Client: The target is a restriction endonuclease from Pseudomonadota: MPNRTQKHRQAAFHRQHYRCCYCLLPMWEKSPLELGSLELPQAVVRQLQCTAEHLVARKDGGKDIRANIAAACLRCNSGRHKRTRQLSPEQFKKHVQRRINQGRWHNFDATKLAGITSEAH

The starting minibinder is: MSMSEKKAEKLAKKLVKLNSKPEPDQEKVKEIRKQLAKLSEEGKKHAIKVLEKELKKVKKEIKKGAEDLEDLEDDIIFAIDVLSP

Predicted complex (target, then binder):
Amino acid sequence: MPNRTQKHRQAAFHRQHYRCCYCLLPMWEKSPLELGSLELPQAVVRQLQCTAEHLVARKDGGKDIRANIAAACLRCNSGRHKRTRQLSPEQFKKHVQRRINQGRWHNFDATKLAGITSEAH
Amino acid sequence: MSMSEKKAEKLAKKLVKLNSKPEPDQEKVKEIRKQLAKLSEEGKKHAIKVLEKELKKVKKEIKKGAEDLEDLEDDIIFAIDVLSP
């Protein structure tokens, strides 16, 4: 039985159409095969794993409730919560998008993933 | 540009250059500040204008440097995460 945090993460994952709330790339939750047949390095695939993203960090009083839990890939979750300067979700999304436009966020050309899923819409 | 404005500009730029060094020559800085204080009101207004322009440049450099360091921070976090079990 999934705990409350995992239940909220799963709901957010569906609500976000399987995309990270920050980088907007597709994620996987149970198997990397969910990303399709793309040949990505294993380290990159690991970083696209769906995680529970606390919008207000636990250390700042954030609760494990639906309103406070989004779905974010491992890279974005780790990047936001390990950085020195705290950013709001909106500020961090802007930061991530800037780095993606430079090609410097996921250490690979994310446009292949973004272009495929954007065209699917 | 008047002679007074040329002197003010030279002094203001020299003040900035001296203070930009890791270990500024404090006696030279003190002398430049003394000369700035002796400028006419027209000269002082021009010196302020020059210093405001230099300040704007420094603020842009601080912003760029902070952005570069934060980008490096991102990259180090990522490298550690990739190498971690």

Consultant: All structures and binding effects discussed here are computed predictions, not measurements.

Client: The first step swaps E70Y, E73K and D75N in binder helix 4. On the target, E70 makes salt bridges to R83 and R85, E73 lies against R83 and hydrogen-bonds to T84, and D75 pairs with R99 and R104. What happens?

Consultant: Predicted binding is weaker, so the start remains the working design. No reliable pose emerges, but removing acids that face arginines probably costs electrostatic attraction.

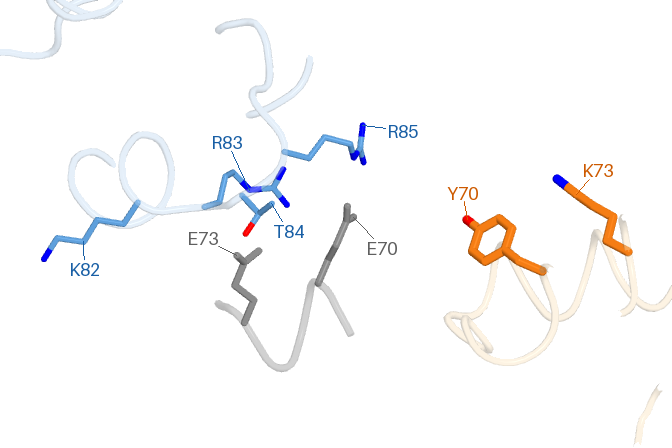
E73K and E70Y, overlaid on the earlier pose near target R83, T84 and R85, with old side chains gray, new ones orange and target residues blue. Here and below, any dashes link polar atoms that lie close in one sampled model; only those that persist from model to model count as bonds in the text.

Client: What about D71K, E73Q and F78K? Binder D71 pairs with target R98 and R99, E73 meets target R83 and T84, and F78 rests against target Q47, R75, H106 and N107.

Consultant: The calculation disfavors them, and they are dropped. The placement is uncertain; lysines facing arginines and a lost aromatic ring could both contribute.

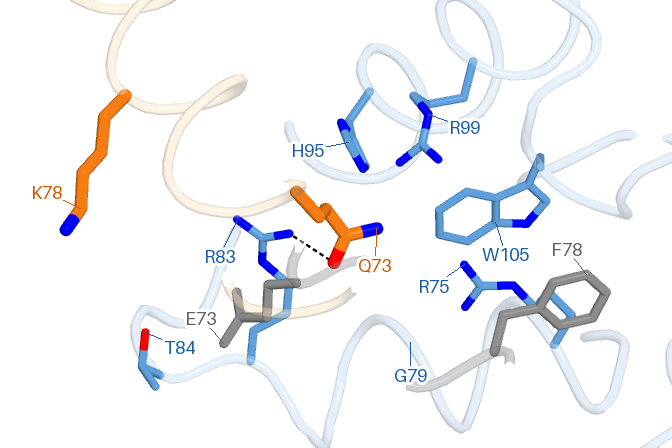
E73Q and F78K, with target R75, R83, T84 and W105.

Client: Next come E73P, I77M and F78Y. Binder I77 leans on target K82, E73 bonds to target T84, and F78 covers the patch around target Q47.

Consultant: Predicted affinity increases, making this the working design. P73 has no stable contact, M77 still meets target K82, and Y78 touches target Q47, R75 and N107. Binder N19 and P24 reach target R104, and R33 reaches target N107, perhaps outweighing salt bridges lost by binder E70 and D71. No single swap can take the credit.

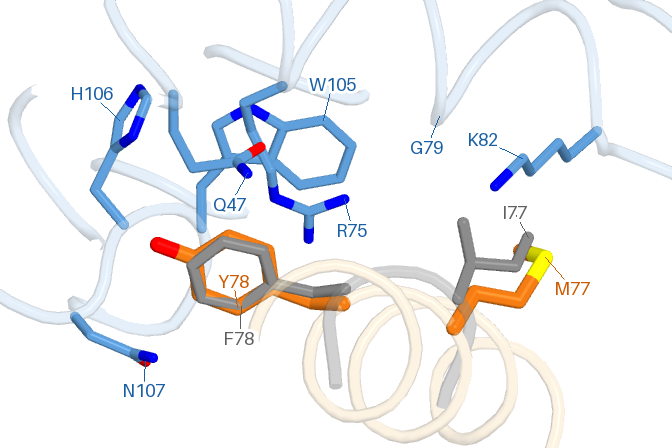
F78Y and I77M, with target Q47, R75, K82 and N107.

Client: And R33H, Y78F and D81Q? Binder R33, in helix 2, and Y78 both touch target N107. D81 has a backbone hydrogen bond with target R46, bonds to target S78 and pairs with target K82.

Consultant: This scores far below the working design and is set aside. Without a dependable pose, the contacts cannot explain why.

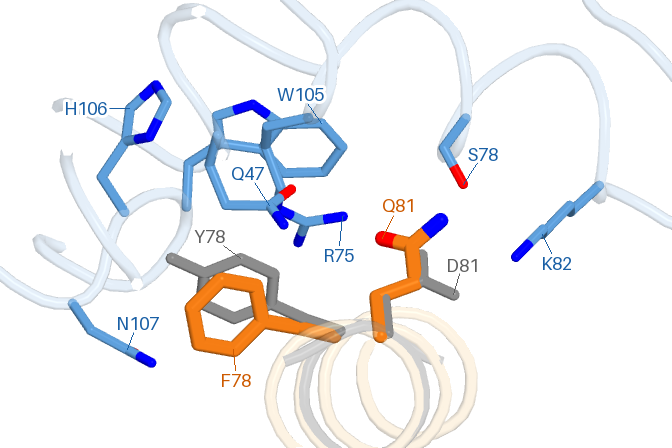
Y78F and D81Q, overlaid on the earlier pose near target Q47, S78, K82 and N107.

Client: How do R33K, D75R and V82L fare? Binder R33 touches target N107, D75 pairs with target R99 and R104, and V82 grazes target A43 and R46.

Consultant: Predicted binding is much weaker, so none is kept. The binder cannot be placed reliably, though an arginine facing two target arginines suggests repulsion.

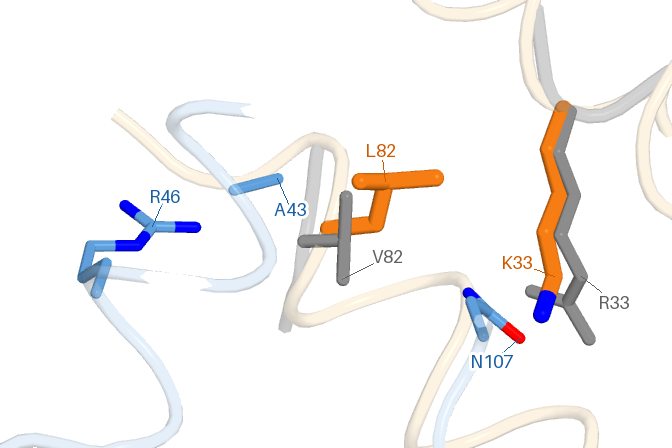
V82L and R33K, overlaid on the earlier pose near target A43, R46 and N107.

Client: What does M77I do alone, where the methionine lies against target K82?

Consultant: It is predicted to boost binding and joins the working design. Isoleucine keeps that contact, binder K59 reaches target T84, and D71 regains its salt bridge to target R99. A less flexible, branched side chain may seat the helix better.

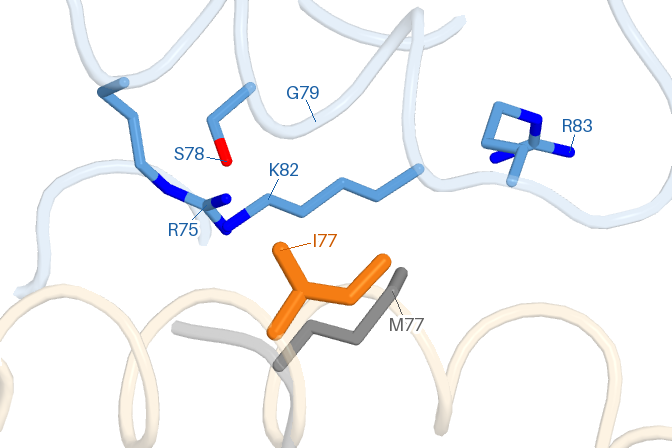
M77I, with target S78, G79 and K82.

Client: Now Q26M, P73E and D81L. Binder Q26 brushes target R104, P73 has no lasting partner, and D81 bonds to target S78 and pairs with target K82.

Consultant: Predicted affinity increases greatly, and all three enter the working design. M26 rests against target R104, and E73 recovers its hold on target R83 and T84. L81 lies against target R75 and S78, with backbone hydrogen bonds to target R46 and Q47. Binder I62, E70 and Y78 also gain contacts. Nonpolar side chains can cover the hydrocarbon part of an arginine, which may help here, but the swaps' contributions cannot be separated.

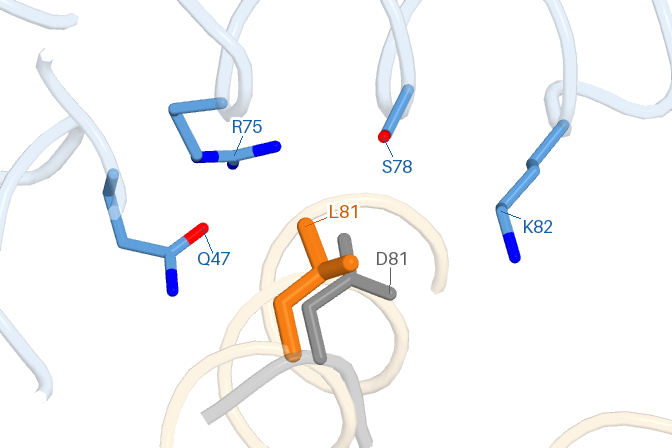
D81L, with target Q47, R75, S78 and K82.

Client: What if I77V shortens the side chain touching target K82?

Consultant: Predicted binding is about the same, and I77 stays. Valine still reaches target K82, which apparently suffices, although binder L81 loses touch with target S78.

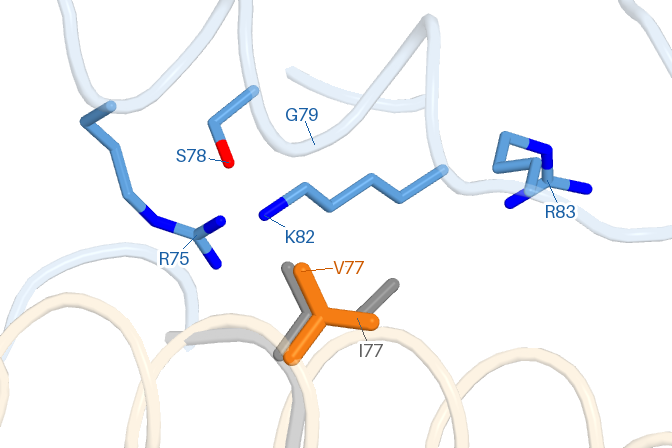
I77V, with target S78, G79 and K82.

Client: Consider E73I, D75N and Y78V. Binder E73 bonds to target T84, and D75 pairs with target R99 and R104. Y78 sits against target Q47, R75, H106 and N107, hydrogen-bonding to the N107 backbone.

Consultant: The calculation strongly disfavors this set, so it is discarded. I73 has no stable partner, N75 retains only a hydrogen bond to target R99, and V78 touches only target R75. Lost charge pairing and reduced packing probably add up.

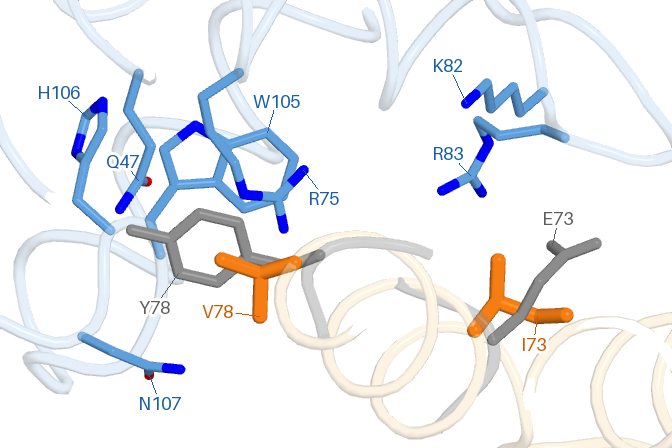
Y78V and E73I, with target Q47, R75, R83 and N107.

Client: And K63R, in binder helix 3, where the lysine rests on target T84?

Consultant: Predicted affinity is essentially unchanged, so K63 remains. Arginine makes the same contact, suggesting that either long side chain serves.

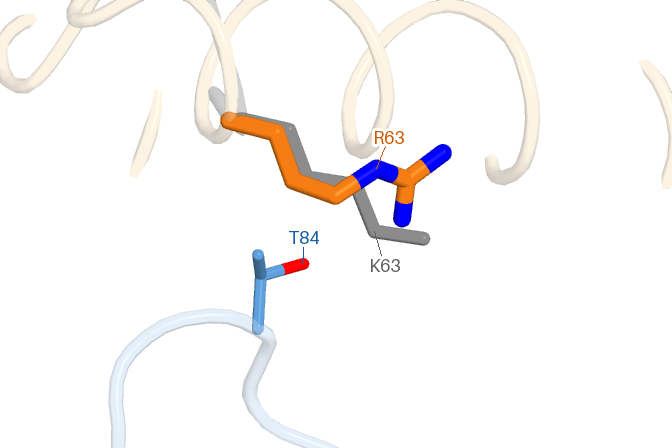
K63R, with target T84.

Client: What of P24A, E73I and D75N? Binder P24, in a loop, lies against target R104, E73 holds target R83 and T84, and D75 pairs with target R99 and R104.

Consultant: Together they are predicted to diminish binding and are not kept. A24 and I73 merely graze target R104 and R83, respectively, and N75 trades salt bridges for a hydrogen bond to target R99. This again hints that the acids matter, without isolating either.

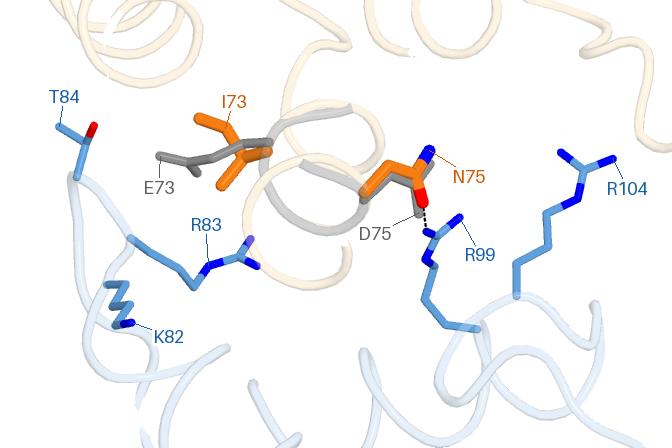
E73I and D75N, with target R83, T84, R99 and R104.

Client: Next are E70K, D74S and Y78F. Binder E70 pairs with target R83 and R85, and Y78 bonds to target N107. D74 has salt bridges to target R83 and R99, hydrogen bonds with target H95 and R75, and contact with target W105.

Consultant: Predicted affinity decreases sharply, and the working design stands. There is no trustworthy pose. Losing the well-connected D74 is a plausible cause, as is placing lysine beside arginines.

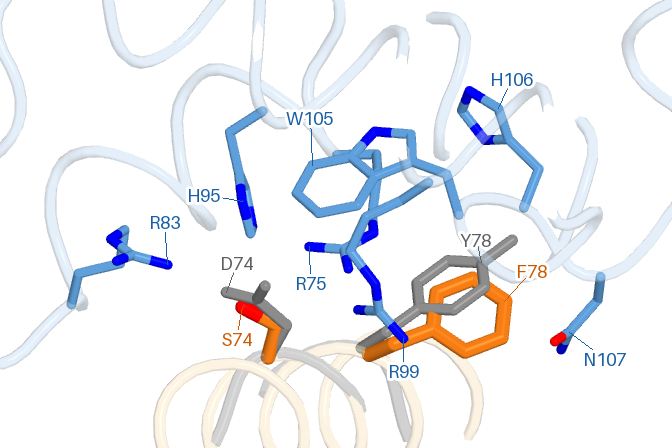
Y78F and D74S, overlaid on the earlier pose near target R83, H95, R99 and N107.

Client: How about K59Q, I77V and Y78F? Binder K59 hydrogen-bonds to the target's T84 and K82 backbone, I77 touches target K82, and Y78 bonds to target N107.

Consultant: The variant scores about level with the working design, which is retained. Q59 keeps only the backbone bond, V77 still meets target K82, and F78 preserves the ring contacts without the hydrogen bond. The ring seems to matter more than its hydroxyl.

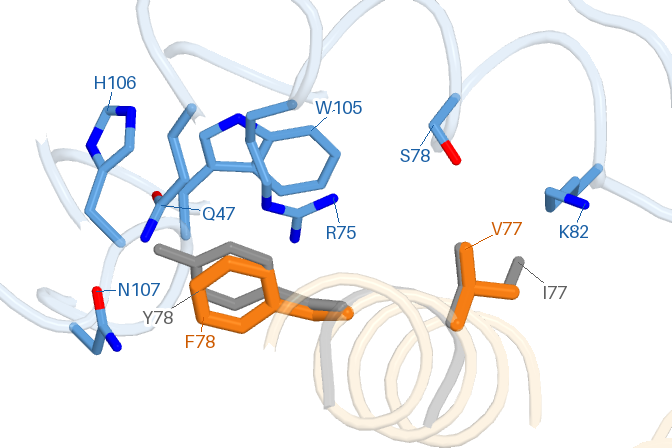
Y78F and I77V, with target Q47, R75, K82 and N107.

Client: What happens with E70N alone, given the glutamate's salt bridges to target R83 and R85?

Consultant: Predicted binding hardly moves, and E70 stays. Asparagine only skims those arginines, so these salt bridges appear dispensable, perhaps because water competes for the charges.

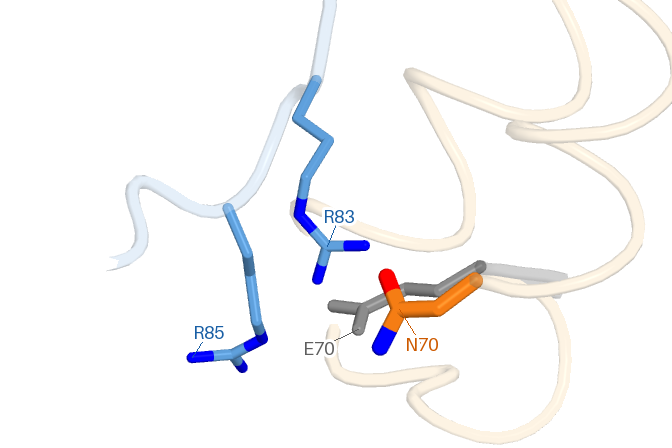
E70N, with target R83 and R85.

Client: Take I62R, Y78F and S84L. Binder I62 rests on target T84, Y78 bonds to target N107, and binder S84 brushes target R46.

Consultant: Predicted binding is weaker, so these are left out. F78 keeps the ring contacts and L84 gains a backbone hydrogen bond with target R46, but R62 sits close to target R83 and R85, and binder E70 loses its bridge to the latter. Repulsion between like charges is a likely reason.

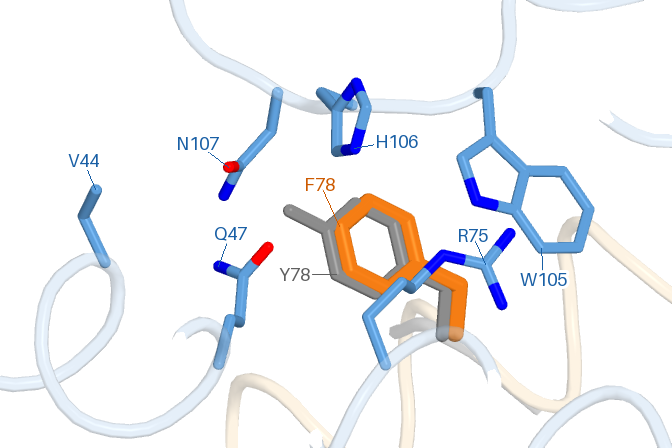
Y78F, with target Q47, R75, H106 and N107.

Client: And Y78I, L81Y and S84Q? Binder Y78 covers target Q47, R75, H106 and N107, L81 lies against target R75 and S78, and S84 grazes target R46.

Consultant: This scores below the working design and is not adopted. I78 loses target H106 and the hydrogen bond to target N107, Y81 shifts to target R46, Q47 and L74, and Q84 remains peripheral. Losing one ring and adding bulk nearby may spoil the fit.

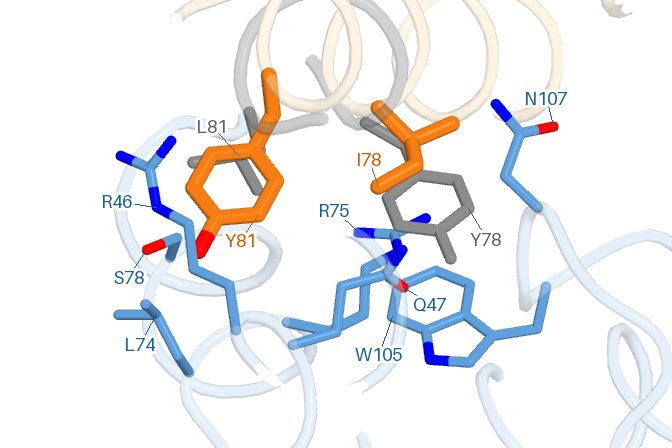
Y78I and L81Y, with target R46, Q47, L74, R75 and N107.

Client: Which design comes out best overall?

Consultant: The one from the seventh step, with predicted binding far stronger than the start. Its net swaps are Q26M, F78Y and D81L: MSMSEKKAEKLAKKLVKLNSKPEPDMEKVKEIRKQLAKLSEEGKKHAIKVLEKELKKVKKEIKKGAEDLEDLEDDIIYAILVLSP

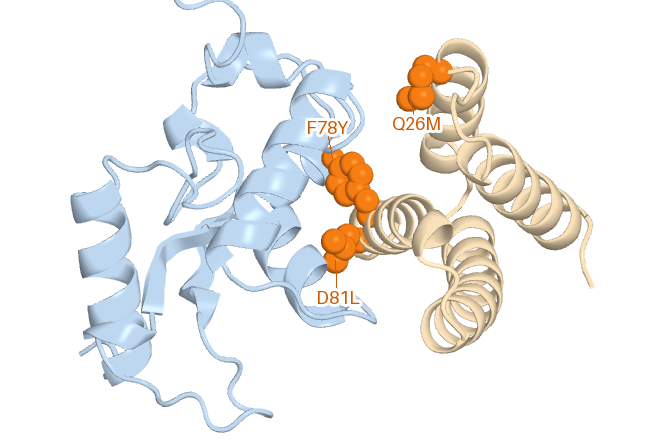
The final complex, with the target pale blue, the binder pale orange and side chains that differ from the start as orange spheres.

Client: So what does this target want from a binder?

Consultant: The predictions favor a helix that combines acids with close packing against an arginine-rich surface. On the binder, that means acids at 71, 74 and 75 facing target R83, R98, R99 and R104, and glutamate at 73 bonding to target T84. For packing, they favor isoleucine or valine at binder position 77, an aromatic ring at 78 and leucine at 81, supported by P24 and M26 against target R104. Most of these preferences are inferred from grouped swaps.

The binder tolerates K63R and E70N, so not every modelled salt bridge is essential. The calculations argue against methionine at 77, stripping several acids together, replacing the ring at 78 with a nonaromatic side chain, and adding positive charge beside the target's arginines, as at binder positions 62, 71 and 75.